Substitutions in a minibinder against a Rothia S-layer homology protein

The target was the S-layer homology domain-containing protein from Rothia mucilaginosa.

Target sequence: MRVSVGLFAPRRWSPVSEDYFGAEDPVTRGELITMFYRLAGSPAVTRPEHSPYADVDESDPNYDAYLWARQERITSGWVDGKFHAEARLSNASAVALLYRADGAQKIQMSGSSPFSDVSSATPFYRQIVWASRHGVSTVSEGNAFEPTAQTSRGRVAMMMYLYFRTS

Starting binder sequence: SDDEDARIVAELRRLQRKALRLKRRHPDNPAVIDALAVARVFILMSEFEKSTTTAQRRSYLREARRYYRRALRAVQ

Structure prediction before any mutation:
Amino acid sequence: MRVSVGLFAPRRWSPVSEDYFGAEDPVTRGELITMFYRLAGSPAVTRPEHSPYADVDESDPNYDAYLWARQERITSGWVDGKFHAEARLSNASAVALLYRADGAQKIQMSGSSPFSDVSSATPFYRQIVWASRHGVSTVSEGNAFEPTAQTSRGRVAMMMYLYFRTS
Amino acid sequence: SDDEDARIVAELRRLQRKALRLKRRHPDNPAVIDALAVARVFILMSEFEKSTTTAQRRSYLREARRYYRRALRAVQ
């Protein structure tokens, strides 16, 4: 039986056995940022004398990805001075990071929310609107985006599939 | 195992190159567009070094092959 969390359609995305695909598995901040870094071609970064993050050692194999994301204004970590690479992402946070990795273009805000469970009070509302307008959002039953739910490998895979098809 | 993981990723990259060649010949074919997009996604997902299992990598390769074969049928 296939689990539909994050993969609401089409069926051609889901393997016969979801246990092997791992569609329900969480995605961390470090994983998503490293994925974007590699998608960008693993650009060379200027390493500062010391890590800008209290929780990231300069020997971390993904250190350059975290530096790149900072220099490209995708994320500068949290207010506590840490990157939090192991933090799990929500659906809203994942879309917000993709928006910034795509260049953070101005978003024209007009009309009502595109999703039944998203309002102007929802964190990352503008980025969720961006995702809807650019065809990279996924939805659950009832036109729900599920902004605060923990995102999954399946949800991220569908977001990236839609992104690649529109690029 | 690490050796099997590396072989799977190499095969995914080979599929991506094959799908790209199909895309150049058939740029608007939906099945070809899908096959290339799927291969790209599964390469990215297979490189989550700490959290992707060998079984997951096998399933990614199996699914990418399925989409590529569908693309081949669609252009014949």
């Amino acid at each position: 039986m296939r689990v539909s969390v994050g993969l609401f359609a089409p069926r051609r995305w889901s393997p016969v056995s979801e246990d092997y695909f791992g569609a329900e598995d969480p995605v961390t901040r470090g994983e998503l940022i490293t994925m974007f870094y590699r998608l960008a071609g693993s650009p060379a970064v200027t390493r500062p004398e010391h890590s800008p993050y209290a929780d990231v050692d300069e020997s971390d194999p993904n250190y350059d990805a975290y530096l790149w994301a900072r220099q490209e204004r995708i994320t500068s970590g949290w207010v506590d001075g840490k990157f939090h690479a192991e933090a799990r992402l929500s659906n809203a946070s994942a879309v917000a990071l993709l928006y910034r990795a795509d260049g953070a273009q101005k978003i024209q805000m007009s009309g009502s929310s595109p999703f039944s469970d998203v309002s102007s009070a929802t964190p990352f509302y503008r980025q969720i609107v961006w995702a809807s307008r650019h065809g990279v959002s996924t939805v659950s039953e009832g036109n729900a985006f599920e902004p605060t739910a923990q995102t999954s490998r399946g949800r991220v895979a569908m977001m990236m599939y839609l992104y690649f098809r529109t690029s | 195992s690490d050796d099997e993981d590396a072989r799977i990723v190499a095969e995914l990259r080979r599929l991506q190159r094959k799908a790209l060649r199909l895309k150049r010949r058939h740029p608007d074919n939906p099945a070809v567009i899908d096959a290339l997009a799927v291969a790209r996604v599964f390469i990215l997902m297979s490189e989550f070094e700490k959290s992707t299992t060998t079984a997951q990598r096998r399933s990614y390769l199996r699914e990418a092959r399925r989409y590529y074969r569908r693309a081949l049928r669609a252009v014949q």

All structures here were modeled, so every effect on binding is a prediction rather than a measurement.

1. The first candidate, I33→F + S51→A, came out far behind the starting design in the prediction. On the binder's second helix, I33 had rested against target R165, which phenylalanine only grazed. In the loop after that helix, S51 had hydrogen-bonded to target E31 and R153. Alanine stayed against E31 and kept the backbone bond to R153, but had no hydroxyl for the side-chain bonds. Either loss could have mattered, and the starting sequence remained the working design.

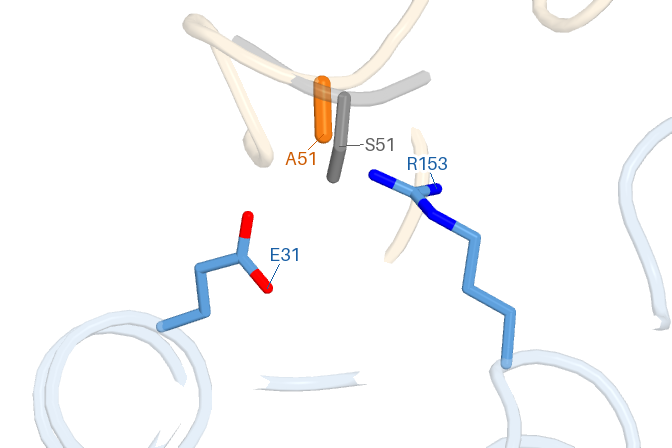
Binder S51→A near target E31 and R153, with the old side chain in gray, the new one in orange and target residues in blue. Here and below, any dashes link polar atoms that lie close in one sampled model; some don't hold up in repeat predictions, and the text doesn't count them.

2. With K50→V, predicted binding was weaker. Neither lysine nor valine at this loop position held a lasting contact with the target, although binder E47 newly leaned against target R38. The contacts did not explain the decline, and the lysine was kept.

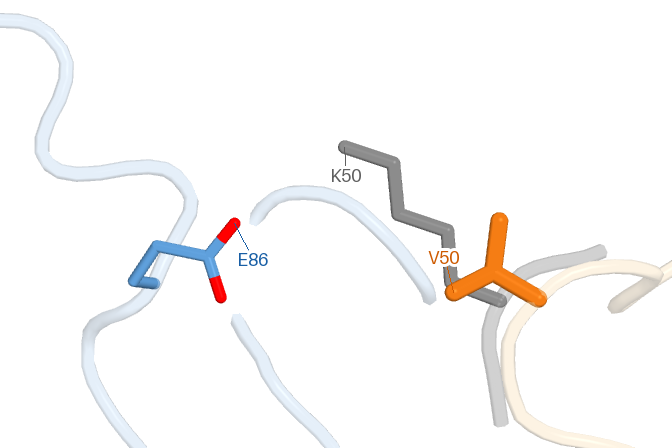
Binder K50→V, shown with target E86.

3. The pair A37→E + F48→A was predicted to be severely damaging. Binder A37, on the second helix, had sat against target Y161, while F48 in the loop had covered target E31, M35 and R153. The candidate could not be placed reliably on the target. A charged side chain may have crowded the tyrosine, or removing the ring may have left a gap, but the two effects could not be separated.

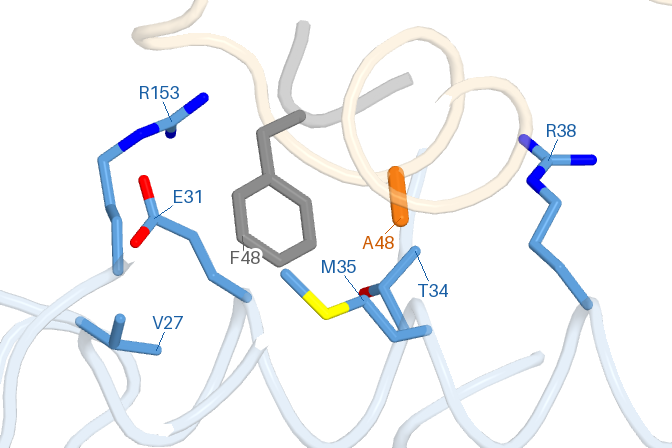
Binder F48→A among target residues including E31, M35, R38 and R153.

4. V9→N was predicted to be tolerated, leaving binding about the same. This position on the first helix had no persistent target partner as either valine or asparagine, which probably explained its indifference to polarity. Binder M45 picked up a contact with target M35, but the substitution was not carried forward.

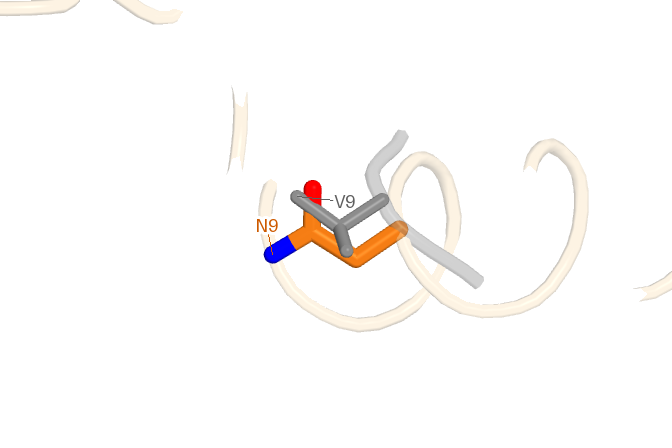
Binder V9→N, with no target residue near enough to be drawn.

5. M45→F + E47→L gave a better predicted binder. Both positions lay on the second helix. M45 had leaned on target R153, whereas phenylalanine also reached F21, M35 and A157, a largely nonpolar patch suited to an aromatic ring. E47 had only brushed target R38, and leucine found no regular partner. The binder shifted, so that its K23 hydrogen-bonded to the backbone of target S167 and its A37 met target F164 and R165, while its S51 lost the bonds to target E31 and R153. Fuller packing at position 45 was a plausible cause of the gain, though neither substitution was tested alone. This candidate became the working design.

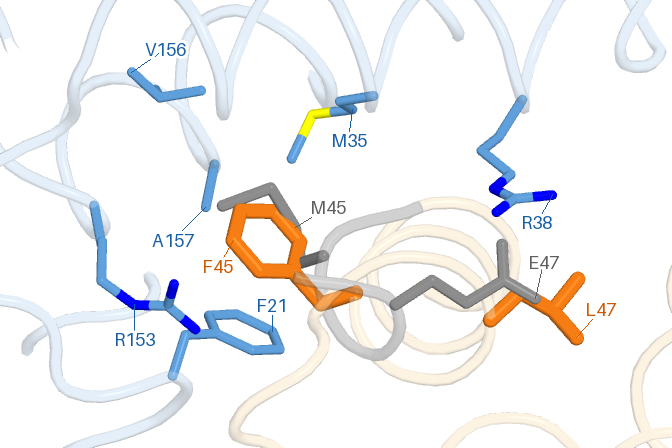
Binder M45→F + E47→L with target F21, M35, R38, R153, V156 and A157.

6. K23→N + E63→Y was predicted to diminish binding sharply. From the first helix, K23 had donated hydrogen bonds to the backbone of target F164 and S167, but the shorter asparagine scarcely reached S167. On the third helix, E63 had skimmed target Y20, and tyrosine made no lasting contact. Binder S51 regained a bond to target R153, yet the pair was dropped. Losing the lysine's reach was a likely contributor.

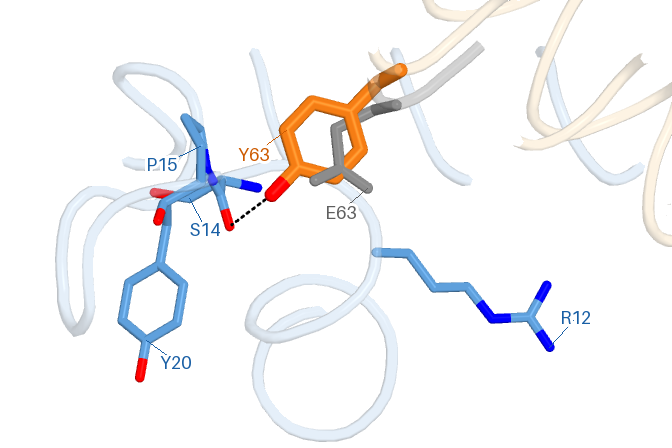
Binder E63→Y with target R12, S14, P15 and Y20.

7. Predicted binding was much weaker after K50→R. The loop lysine had made only glancing contact with target P61 and N62, and with arginine no dependable arrangement of the complex emerged. Since the positive charge was preserved and the old contacts were so light, the size of the effect went unexplained.

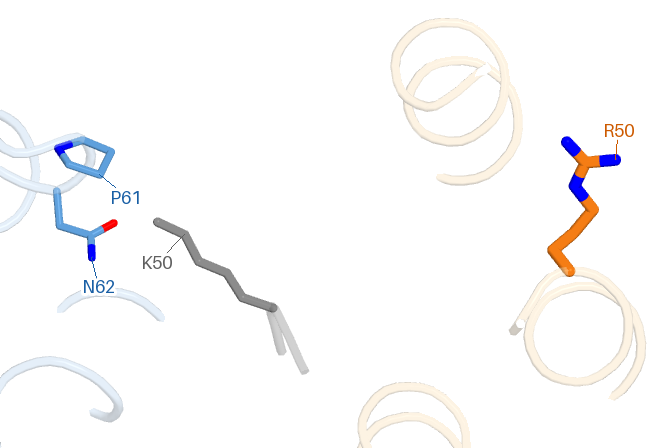
Binder K50→R laid onto the earlier design's pose, beside target P61 and N62.

8. The candidate with R40→M + R70→M fell far behind the working design in the prediction. R40, on the second helix, had lain against target F164, while R70, on the third, had no regular part in the interface. The new binder's position on the target was uncertain. Arginine can pair favorably with an aromatic ring, so that contact may have been missed, although removing two positive charges could also have affected the binder itself.

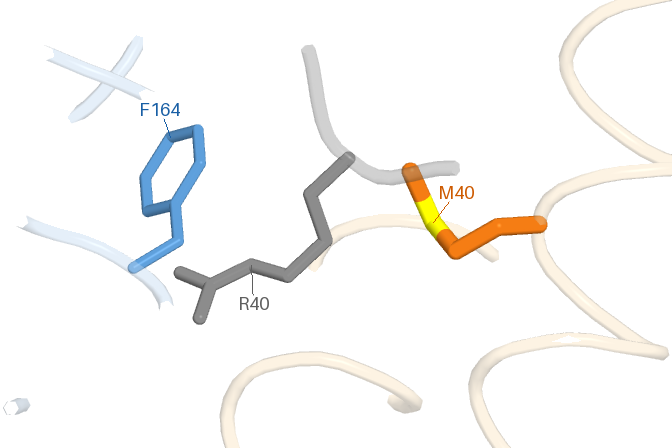
Binder R40→M superimposed on the earlier design's pose, beside target F164.

9. F48→D was predicted to boost binding. The loop phenylalanine had rested on target E31, M35 and R38. Aspartate still touched E31 and M35 and added a salt bridge to target R153, which apparently helped offset placing its negative charge near E31. The binder shifted again. On its first helix, R13 hydrogen-bonded to target S42 and Q16 to the backbone of target L39, while binder F42 met target V16. Binder L44 left target F164, and binder E49 gave up both its own salt bridge to R153 and its unfavorable closeness to E31. The aspartate joined F45 and L47 in the working design.

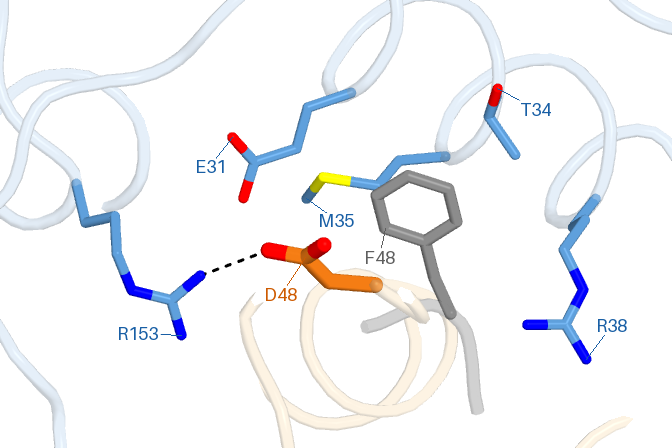
Binder F48→D with target E31, T34, M35, R38 and R153.

10. K23→D made a far poorer predicted binder. The first-helix lysine had bonded to the backbone of target F164 and S167, and the aspartate version had no trustworthy placement. A short, negative side chain cannot donate hydrogen bonds to backbone carbonyls. Together with the earlier asparagine candidate, this suggested that the site needed a long, positively charged donor.

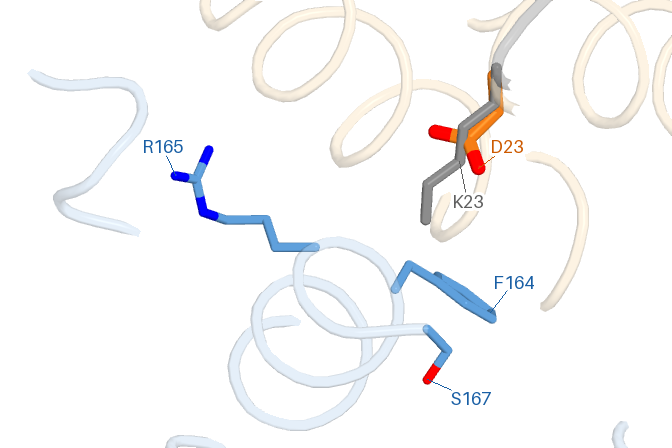
Binder K23→D laid onto the earlier design's pose, near target F164, R165 and S167.

11. D48→N was predicted to be highly damaging. Asparagine is close to aspartate in size but neutral, and this loop position lost the salt bridge to target R153 along with its contacts to E31 and M35. The binder moved, and its R13, Q16 and K23 lost hydrogen bonds to target S42, L39 and F164, respectively. Because phenylalanine had also supported an interface here, the position seemed to need either a charge pair or a broad packing surface, and asparagine offered neither.

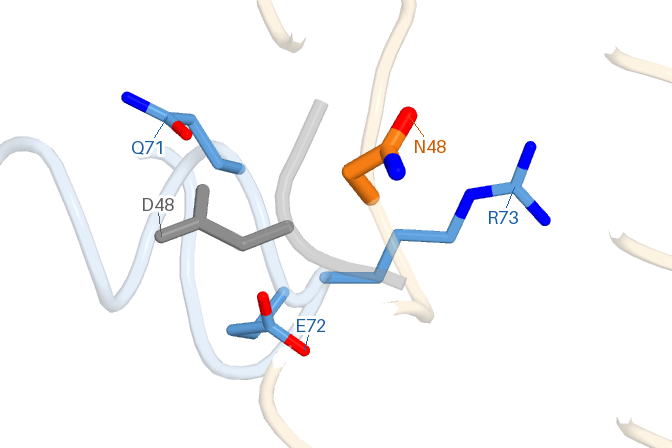
Binder D48→N, with the old binder laid onto the new pose, near target Q71, E72 and R73.

12. F42→V + L44→F came out behind in the prediction. On the second helix, position 42 exchanged target V16 for W13. Binder L44 had nestled among target M35, L39 and M160, and phenylalanine extended that contact to L32, F36 and F164. Binder R40 gained a hydrogen bond to the backbone of target S167, but binder K23 lost its bond to F164, and binder D48 and K50 no longer pressed against target E31. The larger ring may have disturbed the surrounding fit, though the valine could equally have been responsible.

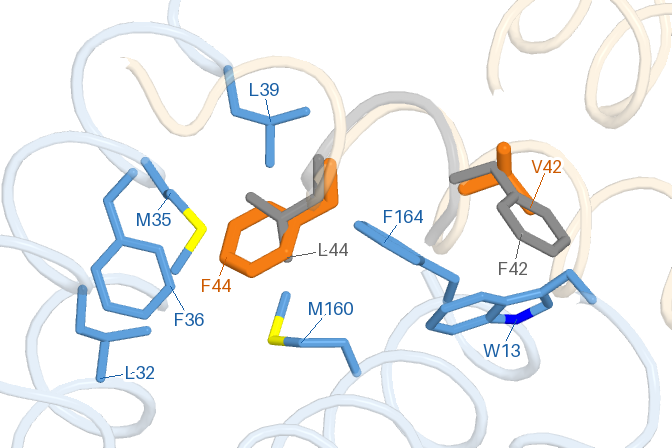
Binder F42→V + L44→F with target W13, L32, M35, F36, L39, M160 and F164.

13. L44→I weakened predicted binding. Isoleucine kept target M35 and L39 but traded M160 for F164. Nearby, binder F42 moved from target V16 to Y20 and F21, binder V41 also met F21, and binder Q56 lost its hold on Y20. Since leucine and isoleucine are equally large and both nonpolar, shape was the likely issue: branching next to the backbone seemed to suit this patch less well.

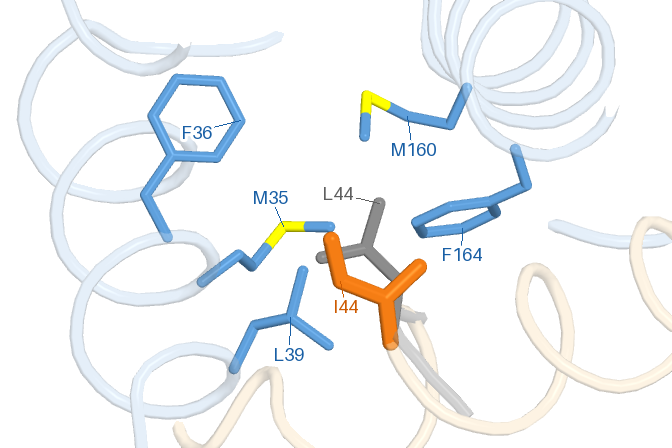
Binder L44→I among target M35, F36, L39, M160 and F164.

14. With R66→A, the candidate was a much poorer predicted binder. This third-helix arginine had only just reached target S14, and alanine had no stable partner. Contacts also disappeared elsewhere, between binder R13 and target S42, binder L47 and target L39, and binder E63 and target P15. The faint direct contact did not account for so large an effect, so the arginine may have mattered indirectly.

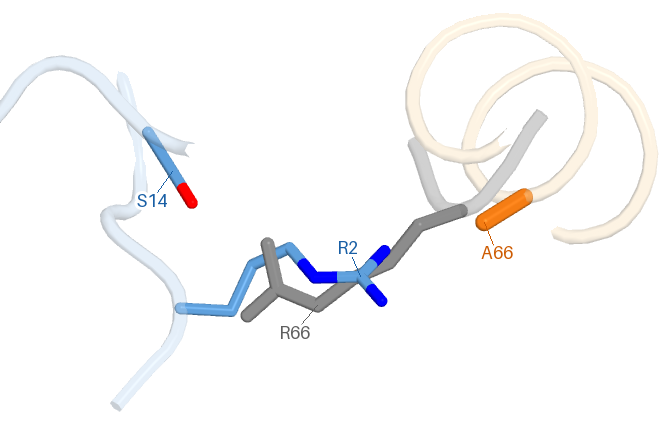
Binder R66→A with target R2 and S14.

15. R40→Q + S51→K was predicted to diminish binding greatly. Glutamine preserved the second helix's contact with target F164. In the loop, serine had hydrogen-bonded to target E31 and touched R153. Lysine formed a salt bridge with E31, lay against target D25 and R153, and bonded to the backbone of P26. Binder D34 also gained a salt bridge to target R12. However, binder V41, F45 and D48 lost packing with target M160, V156 and E31, respectively, so the new polar contacts may have come at the expense of a snug center.

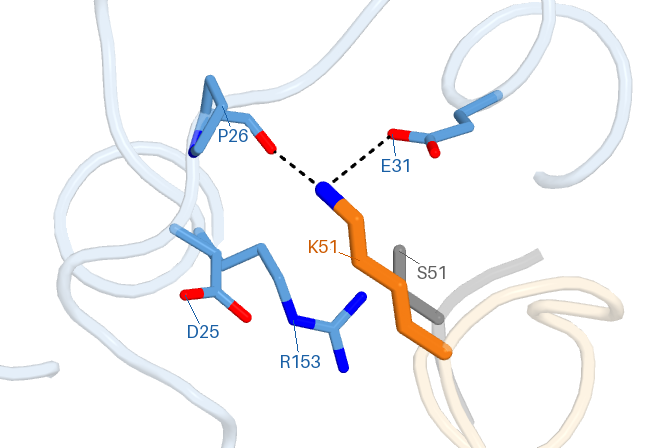
Binder S51→K with target D25, P26, E31 and R153.

16. The prediction put L44→V + E63→F far behind the working design. Like isoleucine, valine on the second helix touched target M35, L39 and F164 but missed M160. On the third helix, E63 had lain along target P15 and V16, which phenylalanine did not retain. The binder shifted, gaining hydrogen bonds from its T52 and Y60 to target R153 while losing ones made by its R13, Q16 and K23. Either substitution might have prompted that rearrangement.

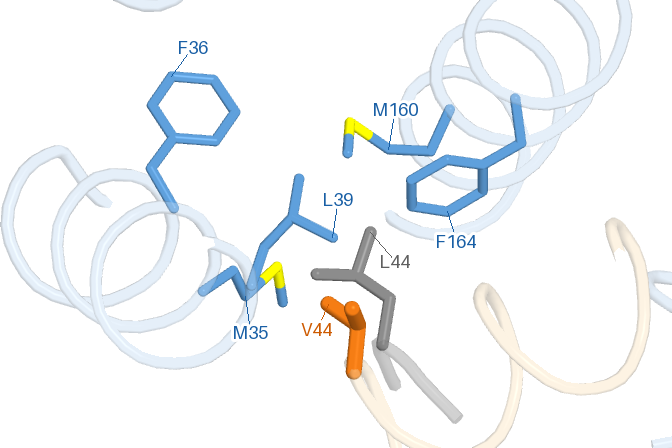
Binder L44→V among target M35, F36, L39, M160 and F164.

17. For L44→E, predicted binding was far weaker. No convincing bound arrangement was found once glutamate replaced the second-helix leucine facing target M35, L39 and M160. Burying a carboxylate among those nonpolar side chains would strip away its water without supplying a countercharge, which probably made the original fit untenable.

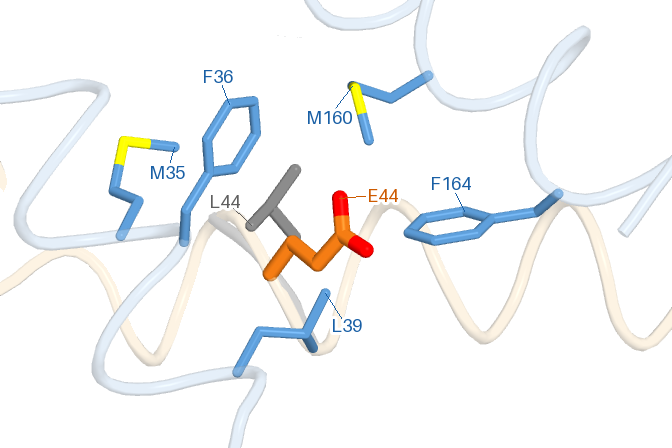
Binder L44→E superimposed on the earlier design's pose, with target M35, F36, L39, M160 and F164.

18. K50→E + R70→M was predicted to be damaging. In the working design, loop residue K50 lay against target E31 and formed a salt bridge with target E86. Glutamate lost that bridge and brought a like charge close to E31. Position 70 on the third helix stayed out of the interface, making the charge reversal the likelier cause, although it was not isolated. The working design was retained.

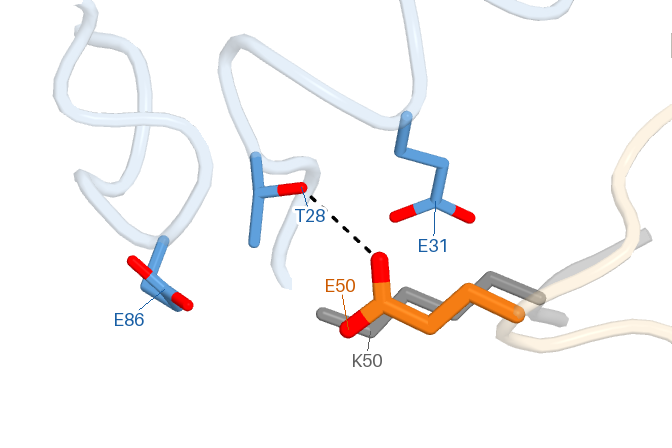
Binder K50→E with target T28, E31 and E86.

The best design overall was the ninth candidate, carrying M45→F + E47→L + F48→D. It was a far better predicted binder than the start, and its interface was modeled with confidence.

Final binder sequence: SDDEDARIVAELRRLQRKALRLKRRHPDNPAVIDALAVARVFILFSLDEKSTTTAQRRSYLREARRYYRRALRAVQ

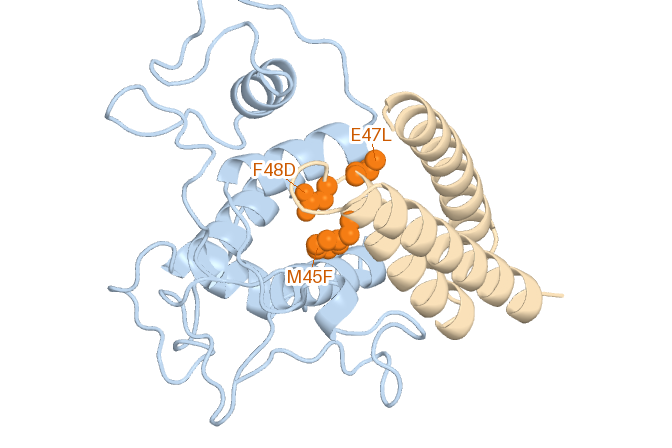
The whole final complex, with the target in pale blue, the binder in pale orange and side chains that differ from the start as orange spheres.

The predictions favored a nonpolar face on the binder's second helix. Leucine at 44 fitted target M35, L39 and M160, and phenylalanine at 45 spanned target F21, M35, R153, V156 and A157. The small binder residues A37, V38 and V41 gathered around target Y161, flanked by binder R40 against target F164 and binder D34 paired with target R165, though none of these was changed on its own.

Around that face, the predictions favored specific polar partners: aspartate at binder 48 for target R153, lysine at 50 for target E86, serine at 51 for target E31, and lysine at 23 for the target backbone at F164 and S167. Arginine at binder 66 was also worth keeping, despite its faint contact. They disfavored charge or branching next to the backbone at binder 44, asparagine at 48, aspartate at 23, and every replacement tried for K50, even arginine. Larger side chains at binder 44 and 51, tested only in pairs, reached more of the target but came with weaker predicted binding.